Changing an antibody against Mediator subunit 31

The starting design is an antibody Fv that sits on a mostly helical surface of Mediator of RNA polymerase II transcription subunit 31, from Apansporoblastina, mainly through its three heavy-chain CDR loops. Structures and binding outcomes here are predictions, untested by experiment. Numbering is sequential along each chain.

Target sequence: MSGSRFERELEFVQLLCNPEYLRWLAHEGYFESEEFRSYLRYLEYWRRPEYSRFLSYPQCLAILERLNNGNVNDIMNNESLFSALGEQQYFIWLNKHREDWNKQ

Starting design: VH: QVQLQQSGPEVVKPGASVKMSCKASGYIFILYFMHWVRQKPGQGLDWIGYIAPLIDKTDYDEKFKGKATLTSDTSTSTAYMELSSLRSEDTAVYYCARAVGGFRSKYILAYWGQGTLVTVSS VL: DIVMTQSPDSLAVSLGERVTMNCKSSQSLYSSKRGKNLLAWYQQKPGQSPKLLIYWASTRESGVPDRFSGSGSGTDFTLTISSVQAEDVAVYYCQQSLKGPTFGGGTKLEIK

Backbone model:
């Protein structure tokens, strides 16, 4: 696997934590594509320790599981889930910056 | 702001190959289909094919199969087209064009590069 | 392949006039899955790249002036410019987006 492919998939699997991107994927028919659903199942390899260690947003694995094993429409219509993802994403970002600041 | 910057003009002899580039900026490259379109001098538009970088999928109009090869490099947000076995009738401007969105709008071409002129002469 | 036929080949009008141009497809462009007619219109000004104006037969792309409108369904489609401006001098192409794209031959708009 080329470094380009590794970097592309690292970027994309973590975008699954971003509720704006999830809504956009739904609007653009990604979840209706069998090719895309197969791609999501392929991305489950990021759950292996040798790959998950590179994730800045490991919550993406929980979202990936819900997308692969749940009803996508239920996920997309769940406003409480999207609010929680938005808050959790901000909180993770804040903690990352606080941690870096403390190491100065 | 979406921008597609294409490589400069090429002058080549019959039988040669040429590889041109389309560097994208202002959006997340892997999320959108990238198309290529030919316009011969004084003529209309011919669709060549697309690449979907996210799933590494290509598709071609039948008349360009074996003629055009589409690739991309996501680390540089660049799409490429190689044209082989060039003839004088392949003299044209070649555009890259990004789709409006994803699968639901993959064939709607919202943003166009400035075009690459390829001139095939002996 | 879906053949797209445009008419007229060219037309010349005065500033401020209403312009209508036509596009016919060899088969219906209606998608029951999308609930839309999968037809797009492009403008190509002299020496420039094409620019998307209308998609799904009647949806105006962001930043496109109100004077441009699309209509039609099935196999017959129309682009209308309600009050032609000097900057509208261009060739206009229709394009089916149902499958591998094909374009019409274009309609050239000129100002008298």
């Amino acid at each position: 696997m080329s470094g380009s492919r590794f970097e592309r998939e690292l970027e994309f699997v973590q975008l699954l934590c971003n509720p704006e991107y999830l809504r956009w994927l739904a609007h653009e028919g990604y979840f209706e594509s069998e090719e895309f659903r197969s791609y999501l199942r392929y991305l489950e390899y990021w759950r292996r320790p040798e790959y998950s260690r590179f994730l800045s947003y490991p919550q993406c694995l929980a979202i990936l599981e819900r997308l692969n094993n749940g009803n996508v429409n239920d996920i997309m219509n769940n406003e409480s889930l999207f609010s929680a993802l938005g808050e959790q994403q901000y909180f993770i970002w804040l903690n990352k910056h606080r941690e870096d600041w403390n190491k100065q | 702001q979406v921008q597609l910057q294409q490589s400069g003009p090429e002058v080549v002899k019959p039988g040669a190959s040429v590889k041109m580039s389309c560097k994208a900026s202002g959006y997340i490259f892997i999320l959108y289909f990238m198309h290529w379109v030919r316009q011969k001098p004084g003529q209309g538009l011919d669709w060549i094919g697309y690449i979907a970088p996210l799933i590494d999928k290509t598709d071609y109009d039948e008349k360009f199969k074996g003629k055009a090869t589409l690739t991309s490099d996501t680390s540089t947000s660049t799409a490429y087209m190689e044209l082989s076995s060039l003839r004088s009738e392949d003299t044209a401007v070649y555009y890259c064009a990004r789709a409006v969105g994803g699968f639901r709008s993959k064939y709607i071409l919202a943003y166009w590069g400035q075009g690459t002129l390829v001139t095939v002469s002996s | 392949d879906i053949v797209m036929t445009q008419s007229p080949d060219s037309l010349a009008v005065s500033l401020g006039e209403r312009v209508t141009m036509n596009c016919k497809s060899s088969q219906s462009l209606y998608s029951s899955k999308r609930g839309k007619n999968l037809l797009a219109w492009y403008q190509q000004k002299p020496g420039q790249s094409p620019k998307l104006l209308i998609y799904w037969a009647s949806t105006r792309e962001s930043g496109v002036p109100d004077r441009f409108s699309g209509s039609g369904s099935g196999t017959d489609f129309t682009l209308t410019i309600s009050s032609v401006q000097a900057e509208d001098v261009a060739v206009y192409y229709c394009q089916q987006s149902l499958k591998g794209p094909t374009f019409g031959g274009g309609t050239k708009l000129e100002i008298k």

Heavy-chain CDR-H1 lies against target R8, F12, Y21 and W24. CDR-H2 covers target F12, Y30, E35, F36 and Y39, while CDR-H3 runs along target H27 to S33, hydrogen-bonding to E28. Each step changes the best design so far and is compared with it.

Step 1. Problem: Does heavy-chain L54M + G101F raise predicted binding? Solution: It doesn't; it lowers it sharply. L54 in CDR-H2 nestles among target F12, Y30, F36 and Y39, while G101 in CDR-H3 grazes target W24 and E28. The variant cannot be placed reliably on the target. Phenylalanine may crowd the space glycine leaves, but either change could be responsible. Both are dropped.

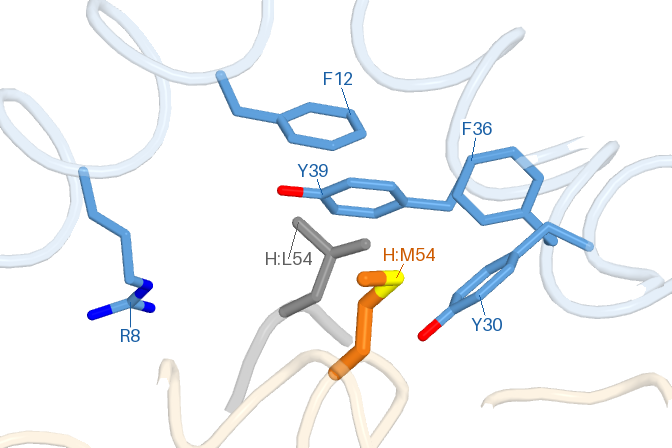
Heavy-chain L54M near target R8, F12, Y30, F36 and Y39, with the old side chain gray, the new one orange and target residues blue. Each close-up shows one of several predicted models, with close polar atoms joined by dashes; the text goes by what most predictions agree on, which may be fewer bonds.

Step 2. Problem: After heavy-chain P53V + G101D, is the binder expected to bind more or less avidly? Solution: Much less avidly, it seems. P53 in CDR-H2 hydrogen-bonds through its backbone to target R8, and the variant has no dependable pose. Losing proline may loosen the loop, or aspartate may repel target E28. Neither change is kept.

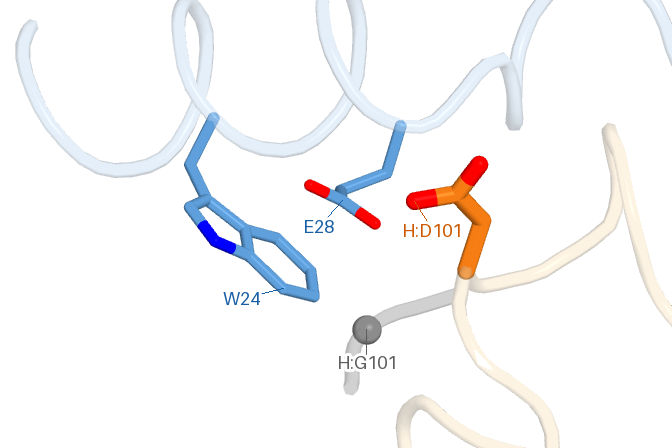
Heavy-chain G101D near target W24 and E28.

Step 3. Problem: Should heavy-chain I30V + G102D go into affinity maturation? Solution: No; the pair is predicted to undermine binding badly. I30 in CDR-H1 rests against target R8 and F12, and the G102 backbone hydrogen-bonds to target E28. Again no trustworthy pose emerges. Valine shortens a hydrophobic contact and aspartate puts acid beside acid, so either could be costly.

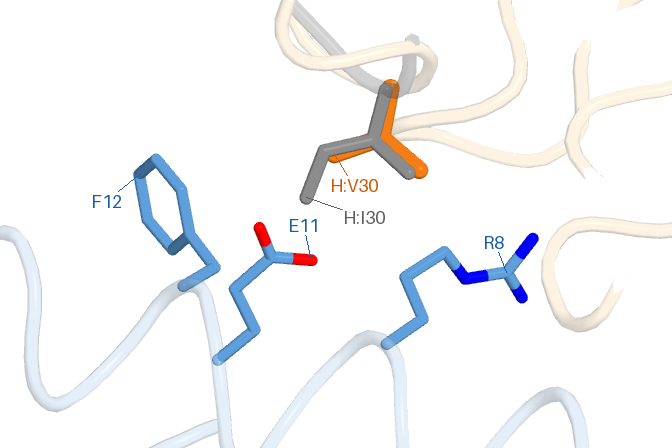
Heavy-chain I30V near target R8, E11 and F12, with the variant overlaid on the earlier design's pose.

Step 4. Problem: If heavy-chain I30M were the only difference, would predicted binding remain the same? Solution: No, it would increase greatly. Methionine keeps the contacts with target R8 and F12 and adds E11, while heavy-chain D56 gains a salt bridge to target R8. A longer, flexible side chain probably fits this helix face better. This becomes the best design so far.

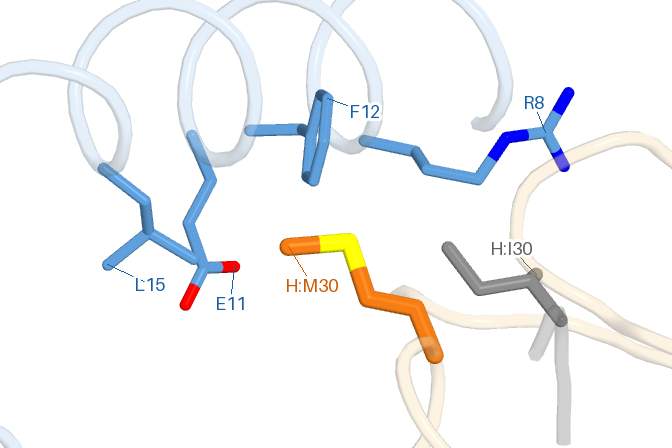
Heavy-chain I30M near target R8, E11, F12 and L15.

Step 5. Problem: Does heavy-chain G102S + F103Y raise predicted binding? Solution: It doesn't; it lowers it steeply. Serine adds a hydrogen bond to the target E28 backbone and touches target Y30. Tyrosine reaches target F36 but loses phenylalanine's backbone pairing with E28. The pose shifts, breaking the heavy-chain S105 hydrogen bond to target E28 and the light-chain K33 salt bridge to target E32. The added hydroxyls may displace CDR-H3, and both changes are discarded.

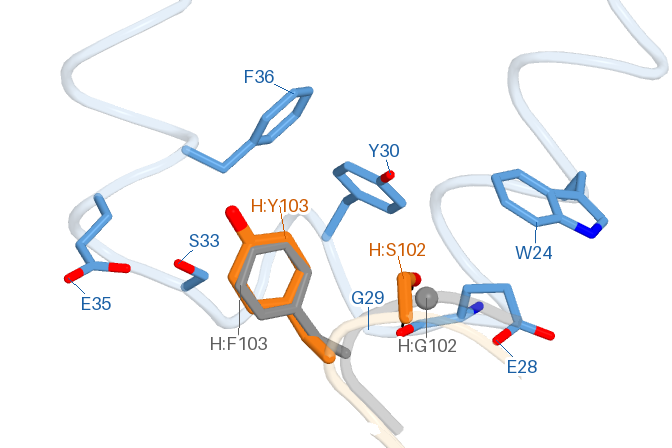
Heavy-chain G102S + F103Y near target E28, G29, Y30, S33 and F36.

Step 6. Problem: After heavy-chain I28R, is the binder expected to bind more or less avidly? Solution: Apparently neither. I28 in CDR-H1 touches target Y21 and H97. Arginine gives up H97 but contacts L15, hydrogen-bonds to Y21 and forms a salt bridge with E11. The cost of stripping water from these polar groups may cancel the gain. Isoleucine stays.

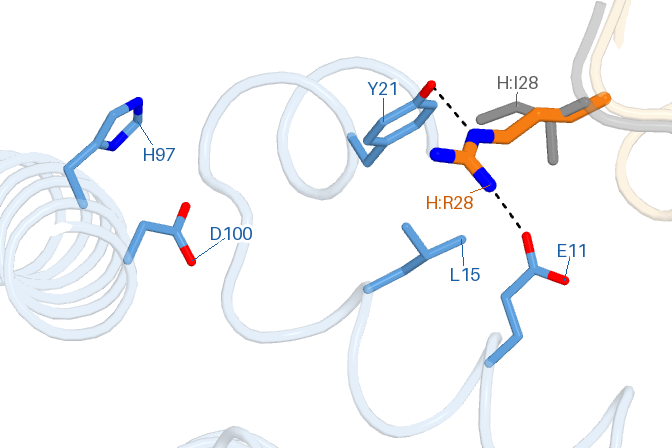
Heavy-chain I28R near target E11, L15, Y21 and H97.

Step 7. Problem: Should heavy-chain Y27L + G101S go into affinity maturation? Solution: No; predicted binding falls steeply. Y27 in CDR-H1 only brushes target D100, and G101 has little contact either, yet the variant finds no reliable pose. These residues may matter for loop shape, particularly glycine, which allows backbone angles that other residues resist.

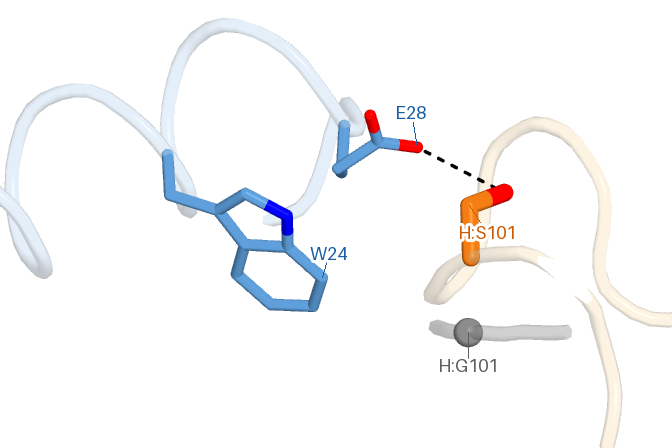
Heavy-chain G101S near target W24 and E28.

Step 8. Problem: If heavy-chain I28Y + I55M were the only differences, would predicted binding remain the same? Solution: No, it would increase. Tyrosine keeps target Y21, trades H97 for L15 and E11, and hydrogen-bonds to E11. In CDR-H2, methionine spreads across target E35, F36 and Y39, where isoleucine meets only Y39. Broader coverage plausibly outweighs the loss of the heavy-chain D56 salt bridge. Both changes carry forward.

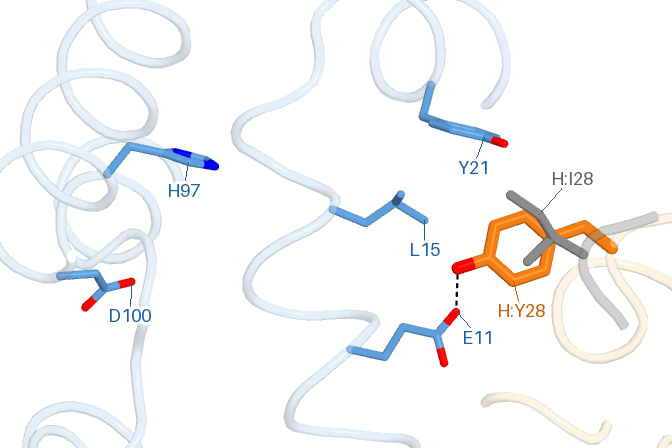
Heavy-chain I28Y near target E11, L15, Y21 and H97.

Step 9. Problem: Does heavy-chain S105F raise predicted binding? Solution: It doesn't; binding is flat. Serine in CDR-H3 now scarcely meets target E28, whereas phenylalanine lies against it. A charged glutamate probably offers the ring little hydrophobic reward. Serine stays.

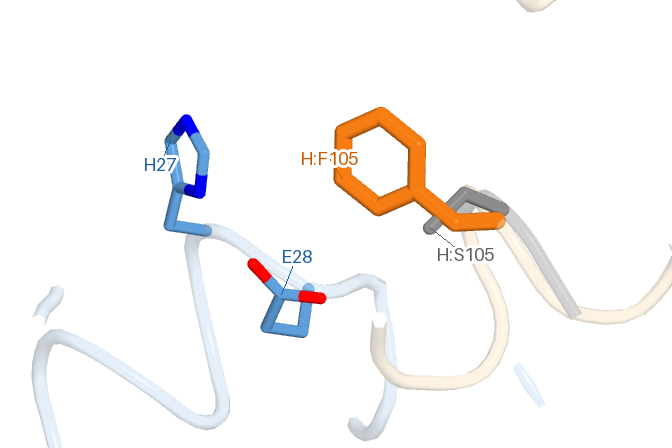
Heavy-chain S105F near target H27 and E28, with the old binder overlaid on the new pose.

Step 10. Problem: After heavy-chain A52L + R104K, is the binder expected to bind more or less avidly? Solution: More avidly, it seems. Leucine in CDR-H2 just reaches target Y30, where alanine has no lasting contact. Lysine preserves arginine's hydrogen bonds to the target H27 and E28 backbone and adds close contact with H27 and G29. The salt bridge between heavy-chain D56 and target R8 returns. Either change may improve the fit, and both are kept.

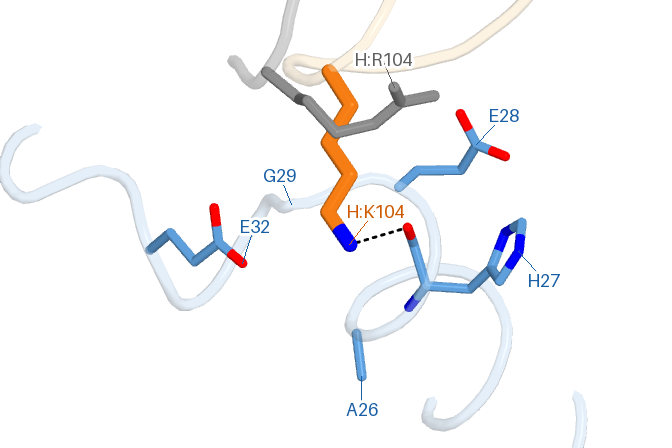
Heavy-chain R104K near target H27, E28, G29 and E32.

Step 11. Problem: Should heavy-chain L54I + G101I go into affinity maturation? Solution: No; the pair is predicted to weaken binding severely. I54 keeps target F12 and Y39 but loses F36 and a backbone hydrogen bond to R8. I101 presses against target E28, and the heavy-chain D56 salt bridge disappears. Every replacement of G101 has accompanied a large predicted loss, suggesting glycine matters, though it is never changed alone.

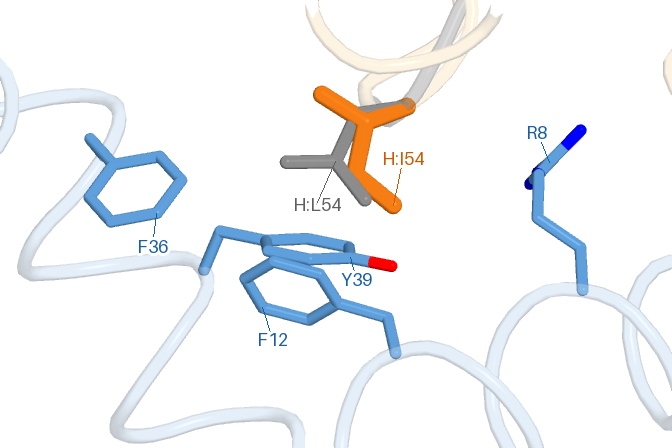
Heavy-chain L54I near target R8, F12, F36 and Y39.

Step 12. Problem: If heavy-chain M30W + light-chain R34S were the only differences, would predicted binding remain the same? Solution: No, it would decrease greatly. Tryptophan adds target L15 to methionine's contacts, but heavy-chain Y28 no longer lies against target E11. Serine in CDR-L1 forfeits arginine's salt bridge to target E32. Crowding, lost charge pairing or both may be responsible. Neither change is kept.

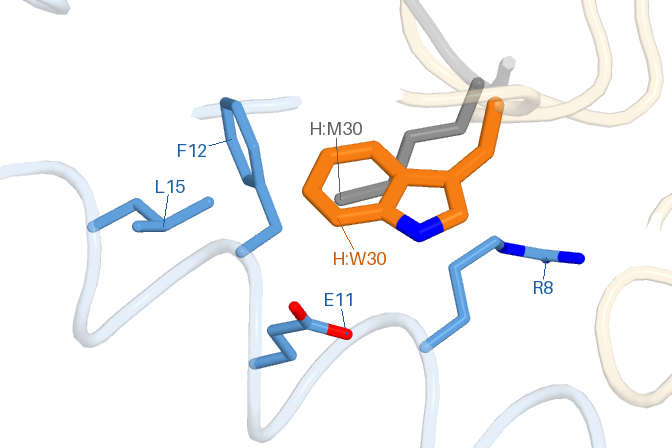
Heavy-chain M30W near target R8, E11, F12 and L15.

Step 13. Problem: Does heavy-chain Y27D + L31V raise predicted binding? Solution: It doesn't; it lowers it. Neither residue at heavy-chain position 27 holds a contact with the target. Valine retains leucine's contacts with target F12, W24 and Y30 and adds Y21, but heavy-chain Y28 loses its hold on target E11. This hints at a disturbed CDR-H1, and the pair is dropped.

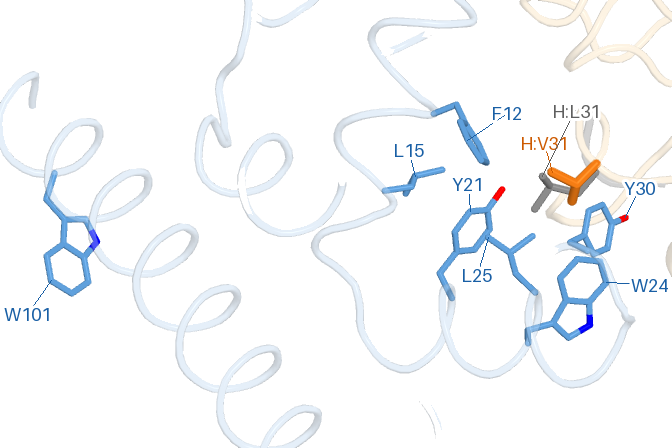
Heavy-chain L31V near target F12, Y21, W24 and Y30.

Step 14. Problem: After heavy-chain Y28L, is the binder expected to bind more or less avidly? Solution: Apparently neither. Leucine keeps target Y21 but loses E11, L15 and W101. New polar links elsewhere, to target S4, E28 and E32, may compensate. Tyrosine stays, although its apparent dispensability hints that heavy-chain I55M matters more in step 8.

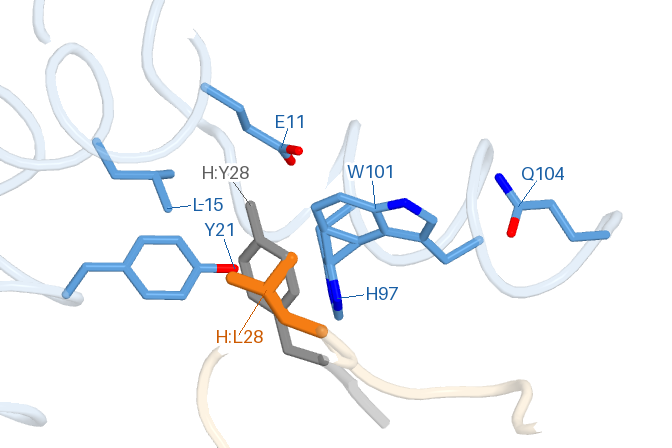
Heavy-chain Y28L near target E11, L15, Y21 and W101.

Step 15. Problem: Should heavy-chain K104Y go into affinity maturation? Solution: Optional; predicted binding seems unaffected. Tyrosine keeps the backbone pairing with target E28 and exchanges a hydrogen bond to target H27 for one to E32, while light-chain R34 loses its salt bridge to E32. Positive charge at heavy-chain position 104 thus appears unnecessary. Lysine stays.

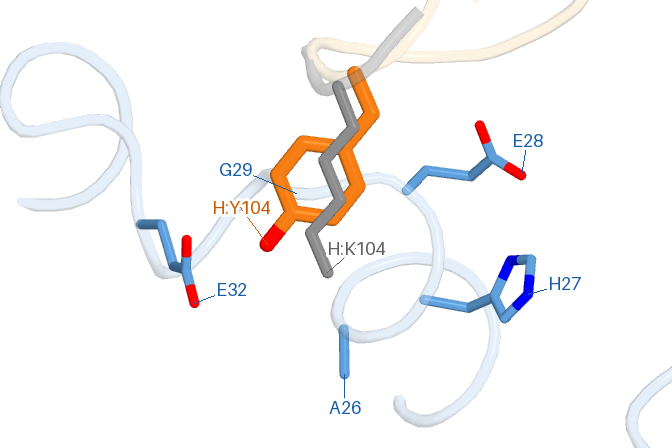
Heavy-chain K104Y near target H27, E28, G29 and E32.

The best design overall comes from step 10 and carries heavy-chain I28Y + I30M + A52L + I55M + R104K. It has a confidently modelled interface and is predicted to bind far better than the starting design.

Final design: VH: QVQLQQSGPEVVKPGASVKMSCKASGYYFMLYFMHWVRQKPGQGLDWIGYILPLMDKTDYDEKFKGKATLTSDTSTSTAYMELSSLRSEDTAVYYCARAVGGFKSKYILAYWGQGTLVTVSS VL: DIVMTQSPDSLAVSLGERVTMNCKSSQSLYSSKRGKNLLAWYQQKPGQSPKLLIYWASTRESGVPDRFSGSGSGTDFTLTISSVQAEDVAVYYCQQSLKGPTFGGGTKLEIK

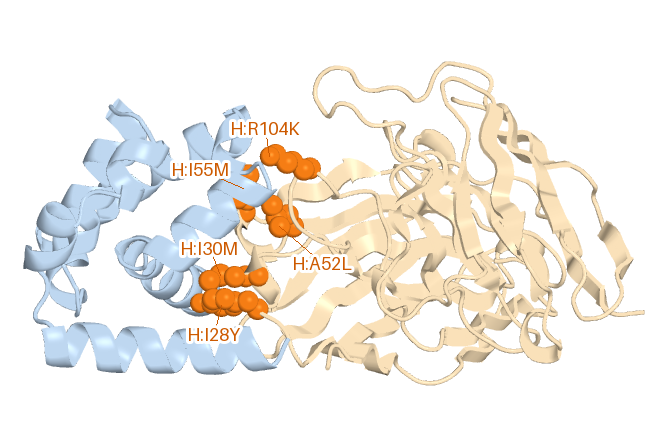
The final complex, with the target pale blue, the binder pale orange and side chains that differ from the start as orange spheres.

The predictions favor aliphatic side chains over this target's aromatic helix faces. Heavy-chain M30, the only isolated improvement, lies across target R8, E11 and F12. Heavy-chain L31 covers target F12 and W24, while heavy-chain L54 and M55 share target F36 and Y39.

They also favor a CDR-H3 that keeps G101, G102 and F103 and hydrogen-bonds through its backbone to target E28. Complementary charges surround this core: heavy-chain D56 with target R8, heavy-chain K57 with target E35, and light-chain R34 with target E32. Heavy-chain positions 28, 104 and 105 tolerate quite different side chains, with little predicted reward for extra contacts.

The changes to avoid are replacements of either CDR-H3 glycine and, less certainly, of heavy-chain Y27, L31, P53, L54 or F103, valine or tryptophan at heavy-chain position 30, and loss of light-chain R34. All of these cautions come from paired changes, so each residue's share remains uncertain.